The target was a glutaredoxin domain-containing protein from Gammaproteobacteria.

Target sequence: MIEIWSKPNCVFCDKAEMLCKMKSLEYKKYMLDVDYSREDFMEKFPEARTFPQITMDGNYIGGFTELDAHLA

Starting antibody Fv, numbered sequentially along each chain: VH: QVQLVQSGAEVKETGESLNISCKVSGNSSSSRIFSWVRQMPGNGLEWMGRISAKRSDTNYRPSFQGHVTISADKSTSTAYLQWRSLKASDTAMYYCARPVMDDPDDPDLIMFNHIWGQGTMVTVSS VL: EIVMTQSPLTLPVTPGAPASISCRSSQSLLASEGVYLLDWYLQKPGQSPQLLIYLASNRASGVPDRFSGSGSGTDFTLKISRVEAEDVGVYYCMQDVELPDFGQGTRLEIK

Predicted structure:
């Protein structure tokens, strides 16, 4: 299961969700300041500097580029 | 507006213990992530370590490991910097800081900023 | 441990003149394509540090456009196109790979 930590107005967040839909993959999307706080994000992804951040089956994948490469 | 309020200036002697604090103030604020930064007289900034109270972990710069203890109380949003035995070389200004994720012009990037405390001057005489 | 080296350590500048500050790291600060974990801070006299540039080249909110950052890999530069009196202070580069660490600082002075 793919989990996508997203924010509003994030182009690559939308691309990550679309990629999951196009490949018929099960996913959940979380929205910043709605489903999780900024401190929650910083604690979970302390080295992240881009959105989105993505896990697959609980394992860290990275951002959109890493997900796209992983699913290629 | 969120502020970090540090405990007052300290004048101590070598070998004494010390605990200084940094508290988040504001109606809707809490914090679980804090850092301590040292600035010795006439010198630059040194990042000492960071604590995440929720993850129950503390990351120290190696030169500070074993000499100081960084801790935090999540329920009171307060961070602490503690010495068991002060040295004259501990004389410095100590800042606490918490990370803030700001909204940059590029929505795909993350801009980390920090909210800084006012500083706590620690003077240790030999 | 990543060593951050700034030059010059003291930079006297005539008002209105350009300024350039160099920062080198002992290893690459690349996180992903085009993203370097290198920030620039200014500590004005008697103040806490303030963020100027994040991720090598991006101005923080409210920072005048006379400030710009550039560089890649291990070599980074902060430029001020026209120095103003309010720019006096100590400039730090900071890497953020594991635990943040500052360069030694560059003290900008009006001469």
């Amino acid at each position: 299961m793919i989990e996508i930590w997203s924010k509003p107005n994030c182009v690559f967040c939308d691309k990550a969700e679309m990629l999951c839909k196009m490949k018929s993959l099960e996913y959940k999307k979380y929205m910043l300041d709605v489903d999780y706080s900024r401190e929650d994000f910083m604690e979970k992804f302390p080295e992240a500097r881009t959105f989105p951040q993505i896990t697959m089956d609980g394992n860290y994948i990275g951002g959109f580029t890493e997900l796209d490469a992983h699913l290629a | 507006q969120v502020q970090l309020v540090q405990s007052g200036a300290e004048v101590k002697e070598t070998g004494e213990s010390l605990n200084i604090s940094c508290k988040v103030s504001g109606n809707s604020s809490s914090s679980r992530i804090f850092s301590w930064v040292r600035q010795m007289p006439g010198n630059g900034l040194e990042w000492m370590g960071r604590i995440s109270a929720k993850r129950s972990d503390t990351n120290y710069r190696p030169s500070f490991q074993g000499h100081v203890t960084i801790s935090a109380d999540k329920s009171t949003s307060t961070a602490y910097l503690q010495w068991r035995s002060l040295k004259a070389s501990d004389t410095a200004m100590y800042y606490c800081a918490r990370p803030v994720m700001d909204d940059p012009d590029d929505p795909d990037l993350i801009m980390f900023n920090h909210i800084w405390g006012q500083g706590t001057m620690v003077t240790v005489s030999s | 441990e990543i060593v951050m080296t700034q030059s010059p350590l003291t930079l006297p500048v005539t008002p209105g003149a350009p300024a350039s500050i160099s920062c080198r790291s002992s290893q690459s600060l690349l996180a992903s394509e085009g993203v370097y974990l290198l920030d620039w801070y200014l500590q004005k006299p008697g103040q806490s540090p303030q963020l100027l540039i994040y991720l090598a080249s991006n101005r923080a909110s409210g920072v005048p456009d006379r400030f710009s950052g550039s560089g890649s890999g291990t070599d980074f530069t902060l430029k001020i196109s026209r120095v103003e009196a309010e720019d006096v202070g100590v400039y730090y580069c900071m890497q953020d790979v594991e635990l943040p660490d500052f360069g030694q600082g560059t003290r900008l002075e009006i001469k």

All structures and binding changes were predicted by computation, not measured.

## Variant 1

Heavy-chain I33Y, P104E and D108M came together. Ile33 lay against target Met42 and Glu43, and Pro104 grazed target Lys7. Asp108 touched target Phe12 and hydrogen-bonded to the target backbone at Val11 and Phe51.

The substitutions likely made the Fv a far looser binder than the starting design. No reliable pose emerged, so contacts could not explain the loss.

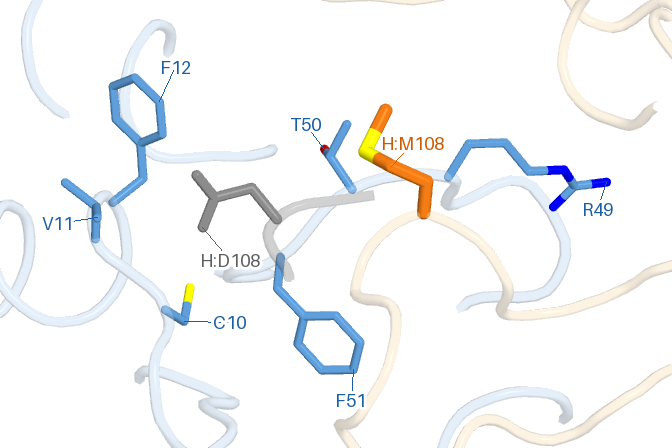
Heavy-chain D108M, laid onto the earlier pose, with the old side chain gray, the new one orange, and target residues including Val11, Phe12 and Phe51 blue. Dashes in these pictures mark polar contacts in a single prediction; some don't hold up in repeat predictions, and the text doesn't count them.

## Variant 2

Heavy-chain S52R and M101D replaced a serine hydrogen-bonded to target Glu43 and a methionine nestled among target Arg38, Phe41, Met42 and Phe51.

The predicted effect on binding was strongly negative, and the pose was uncertain. A carboxylate in that largely hydrophobic pocket was probably costly, though the bulky Arg52 may also have contributed.

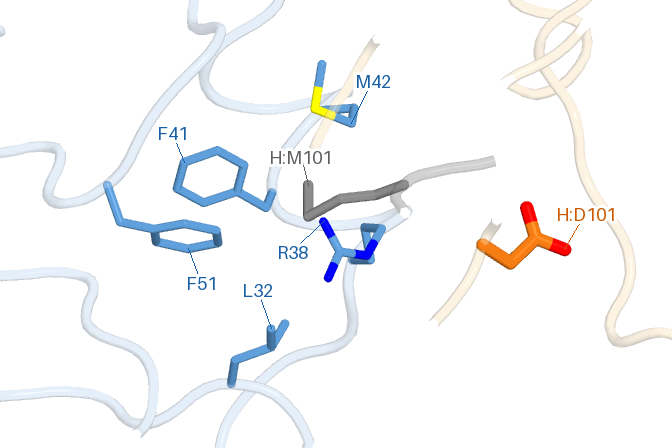
Heavy-chain M101D with target Arg38, Phe41, Met42 and Phe51.

## Variant 3

Heavy-chain D108V and I110H were paired. Asp108 bonded to the backbone of target Val11. Ile110 sat against target Phe41 and the stretch from Ala48 to Phe51, sharing a backbone hydrogen bond with target Arg49.

Predicted binding deteriorated sharply, leaving no dependable pose. Valine cannot form side-chain hydrogen bonds and histidine is more polar than isoleucine, so either could have been responsible.

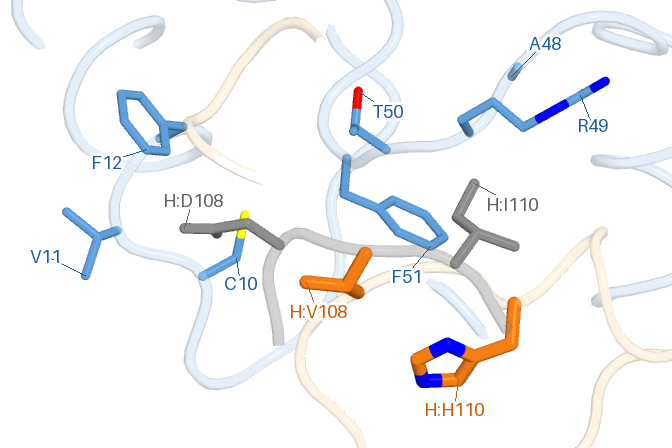
Heavy-chain D108V and I110H with target Val11, Phe12, Arg49 and Phe51.

## Variant 4

Heavy-chain D103E lengthened an acid salt-bridged to target Arg38, while I110S shortened the side chain lying against target Phe41 and Phe51.

Following these substitutions, the Fv was predicted to bind far more weakly and could not be placed reliably. Glutamate kept the charge, making lost hydrophobic packing the likelier cause, though neither change was isolated.

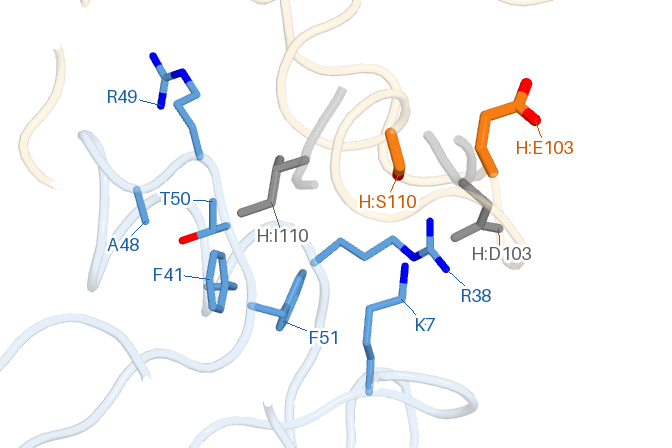
Heavy-chain I110S and D103E, laid onto the earlier pose, with target Arg38, Phe41, Arg49 and Phe51.

## Variant 5

Heavy-chain R50M changed a residue that only brushed target Pro46, and M101Y put a ring where methionine met target Phe41, Met42 and Phe51.

Next to the running best, this variant was predicted to bind far worse, with no trustworthy pose. Tyrosine may have been too rigid for the pocket, but removing heavy-chain Arg50 could also have mattered.

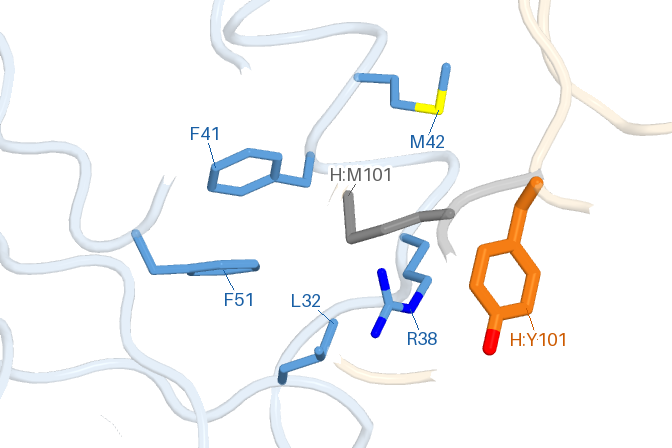
Heavy-chain M101Y with target Arg38, Phe41, Met42 and Phe51.

## Variant 6

Heavy-chain I110N alone replaced the isoleucine beside target Phe41 and Phe51 with an amide of similar size.

It likely made the Fv a far looser binder than the running best, still the starting design. No pose was dependable, but the isolated change suggested that this site needed nonpolar surface.

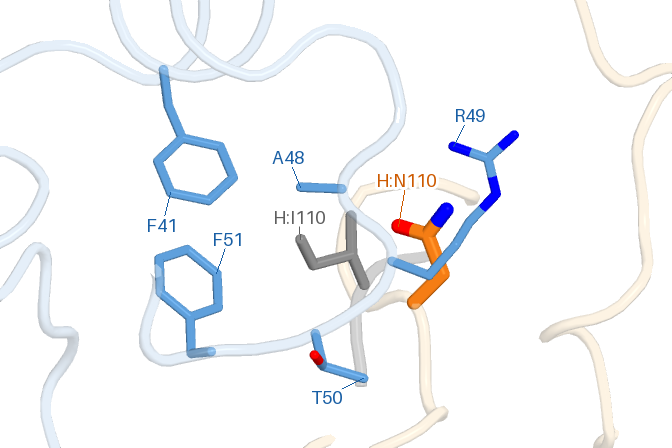
Heavy-chain I110N with target Phe41 and Ala48 through Phe51.

## Variant 7

Heavy-chain R32N, S52A and D108N were combined. Arg32 formed salt bridges with target Glu39, Asp40 and Glu43, Ser52 hydrogen-bonded to that same Glu43, and Asp108 bonded to the backbone of target Val11.

The predicted effect on binding was positive, and this became the running best. Asn32 only grazed target Glu43, and Ala52 made no lasting contact. Asn108 kept its bonds, added one to the backbone of target Phe12 and touched target Cys10. Light-chain Glu33 and Val35 newly engaged target Thr65 and Thr50, respectively. These gains may have outweighed the lost salt bridges, but no single substitution could be credited.

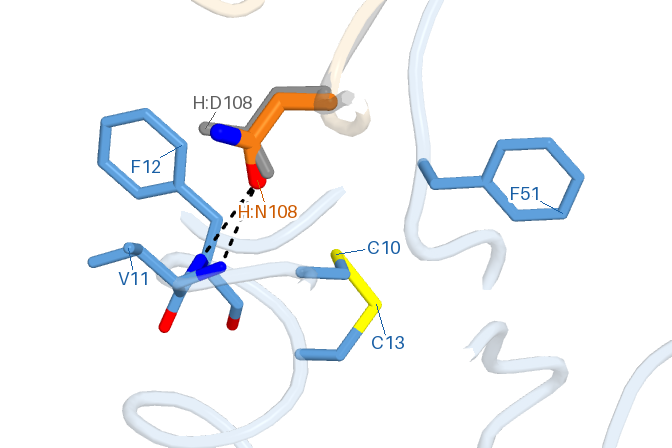
Heavy-chain D108N with target Cys10, Val11, Phe12 and Phe51.

## Variant 8

Heavy-chain R55Y replaced an arginine resting against target Glu43.

Predicted binding remained comparable, and the substitution was not kept. Tyr55 rested on the same glutamate, and heavy-chain Arg50 gained a salt bridge to target Glu47. Charge at position 55 seemed dispensable.

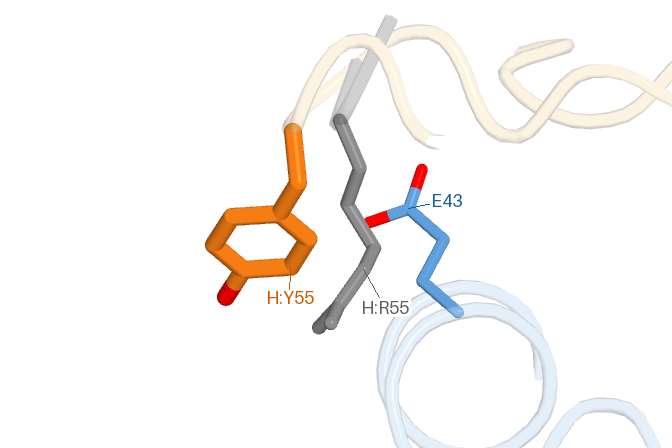
Heavy-chain R55Y with target Glu43.

## Variant 9

Heavy-chain P99Y and P107W accompanied light-chain D96W. Pro99 touched target Met42, Pro107 contacted target Lys7 and Asn9, and Asp96 formed a salt bridge with target Arg49.

Following these substitutions, the Fv was expected to bind far more weakly, and its pose was unresolved. Added bulk, altered loop shape and the lost charge pair were all plausible causes.

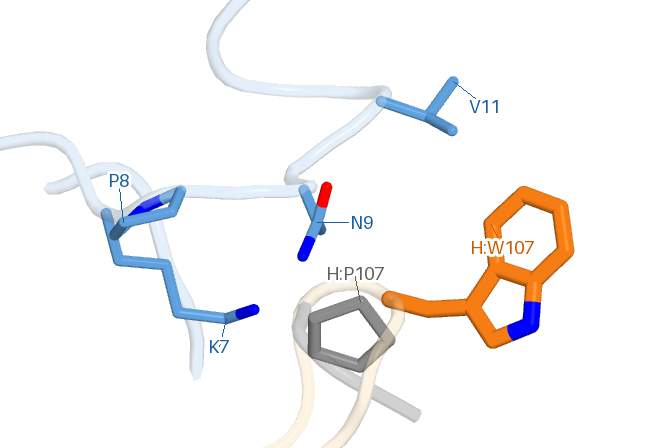
Heavy-chain P107W with target Lys7, Pro8, Asn9 and Val11.

## Variant 10

Heavy-chain I33V trimmed a residue touching target Met42 and Glu43, and F112Q replaced a ring lying against target Met42 and Arg49.

Next to the running best, this variant was predicted to bind better, and both substitutions were carried forward. Val33 retained the Glu43 contact, while Gln112 still met Met42 and hydrogen-bonded to the backbone of target Pro46. Heavy-chain Asn32 gained a backbone bond to target Glu43, and heavy-chain Arg50 paired with target Glu47. An amide may have suited the target's loop backbone, though the smaller valine could also have helped.

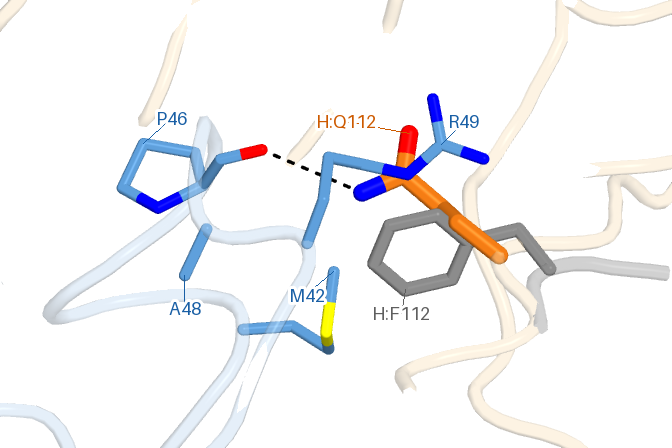
Heavy-chain F112Q with target Met42, Pro46, Ala48 and Arg49.

## Variant 11

Heavy-chain R50N came with light-chain D39G and Y54F. Arg50 formed a salt bridge with target Glu47, and Asp39 formed one with target Arg49, which framework residue Tyr54 only skimmed.

The substitutions likely made the Fv a far looser binder, with no reliable pose. Removing both charge pairs was a plausible explanation.

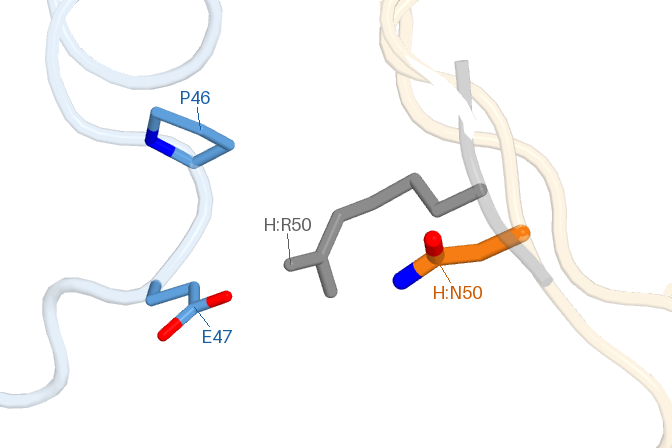
Heavy-chain R50N with target Pro46 and Glu47.

## Variant 12

Heavy-chain S30V altered a residue in marginal contact with target Glu39, and R50K changed the salt-bridge partner of target Glu47.

The predicted effect on binding was negative. Val30 merely brushed target Glu39 and Glu43, while Lys50 grazed target Pro46 and Glu47 without a salt bridge. Arginine's reach and shape may have mattered beyond its charge, although S30V was not ruled out.

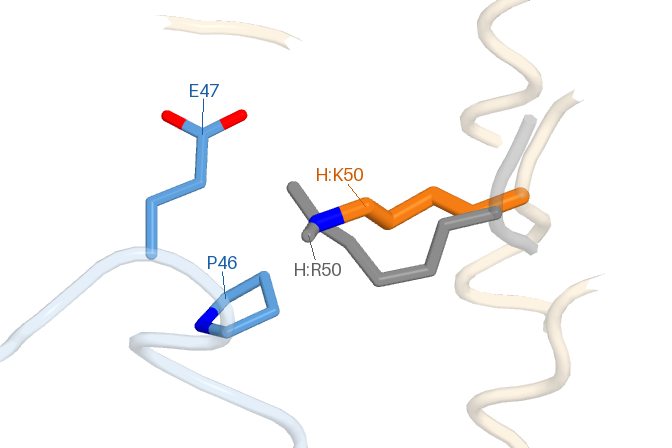
Heavy-chain R50K with target Pro46 and Glu47.

## Variant 13

Heavy-chain A52W enlarged a residue that scarcely reached target Glu43, and I110L shifted the branch point of the side chain against target Phe41 and Phe51.

Predicted binding deteriorated greatly, and no pose was convincing. Tryptophan may have crowded the target helix, or leucine may have fitted poorly despite being hydrophobic.

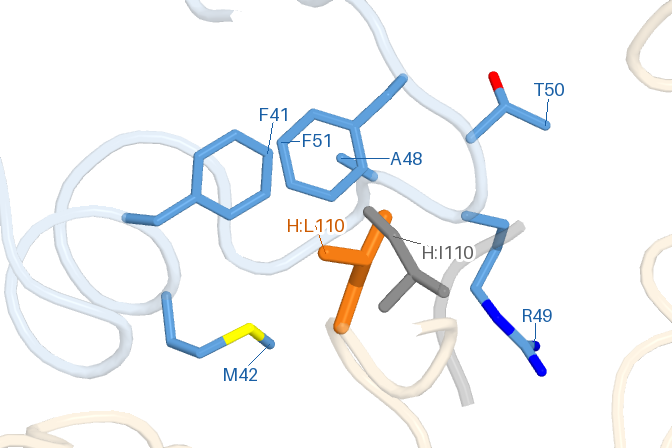
Heavy-chain I110L, laid onto the earlier pose, with target Phe41, Met42, Arg49 and Phe51.

## Variant 14

Heavy-chain P99L replaced a proline that by then made only faint contact with target Met42.

Following P99L, the Fv was predicted to bind more strongly, and the variant became the running best. Leu99 settled against target Met42 and Pro46. Heavy-chain Ser31 gained a hydrogen bond to target Asp40, and heavy-chain Ala52 and Arg55 gained contacts with target Glu43. Leucine probably filled nonpolar space that proline could not reach.

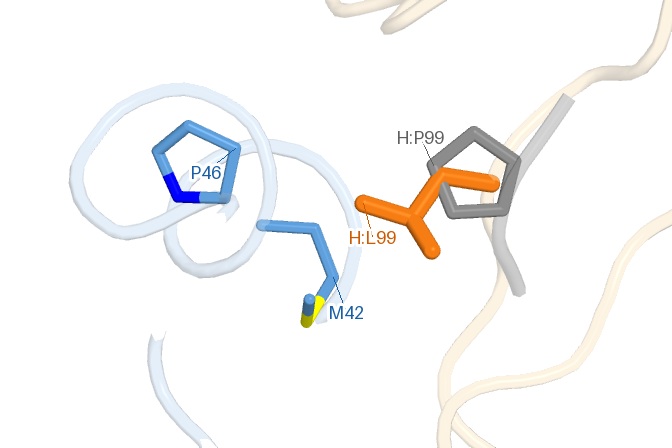
Heavy-chain P99L with target Met42 and Pro46.

## Variant 15

Heavy-chain P104S changed a proline that lightly touched target Lys7.

Next to the running best, this variant was predicted to bind about equally well and was not kept. Ser104 had no persistent target contact, while heavy-chain Asn108 picked up contact with target Cys10. Position 104 appeared peripheral.

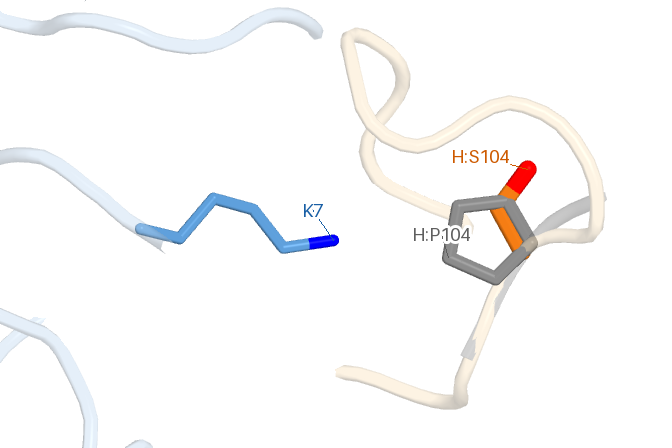
Heavy-chain P104S with target Lys7.

## Variant 16

Heavy-chain S31K replaced a serine that lay against target Glu39 and hydrogen-bonded to target Asp40.

It likely made the Fv a looser binder than the running best. Lys31 formed a salt bridge with Asp40, and heavy-chain Arg55 gained one with target Glu43. However, heavy-chain Asn32 and Ala52 lost contacts with Glu43, and heavy-chain Val33 lost its packing against target Pro46. The longer side chain may have disturbed the close fit of neighboring residues.

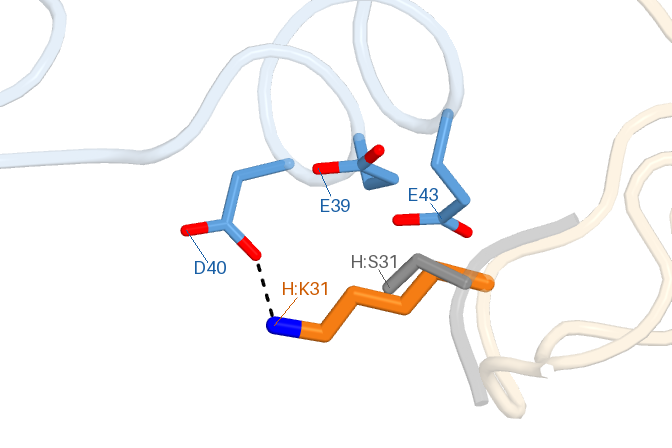
Heavy-chain S31K with target Glu39, Asp40 and Glu43.

## Final design

Variant 14 was the overall best, carrying heavy-chain R32N, I33V, S52A, P99L, D108N and F112Q. Its interface was modelled confidently, and it was predicted to bind far better than the starting design.

Final sequence: VH: QVQLVQSGAEVKETGESLNISCKVSGNSSSSNVFSWVRQMPGNGLEWMGRIAAKRSDTNYRPSFQGHVTISADKSTSTAYLQWRSLKASDTAMYYCARLVMDDPDDPNLIMQNHIWGQGTMVTVSS VL: EIVMTQSPLTLPVTPGAPASISCRSSQSLLASEGVYLLDWYLQKPGQSPQLLIYLASNRASGVPDRFSGSGSGTDFTLKISRVEAEDVGVYYCMQDVELPDFGQGTRLEIK

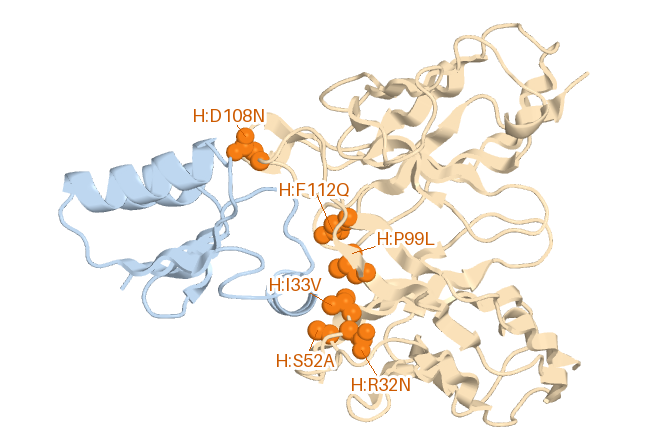
The final complex, with the target pale blue, the binder pale orange and side chains differing from the start as orange spheres.

## What the target wanted

The predictions favored a hydrophobic core from the third heavy-chain CDR loop: Met101 and Ile110 against target Phe41 and Phe51, and Leu99 against target Met42 and Pro46. Beside it, heavy-chain Asn108 and Gln112 offered amides to the target backbone, although each arrived with other substitutions.

The favored design also kept specific charge pairs: heavy-chain Arg50 with target Glu47, heavy-chain Asp103 with target Arg38, and light-chain Asp39 and Asp96 with target Arg49. Along the target's acidic helix, compact residues at heavy-chain 31, 32, 33 and 52 appeared preferable to bulk or extra positive charge.

The predictions argued most directly against asparagine at heavy-chain 110 and lysine at 31. Combined substitutions also cautioned against other replacements of heavy-chain Ile110, a charge or ring at Met101, and replacing Arg50. Heavy-chain 55 and 104 each tolerated the one substitution tested there alone.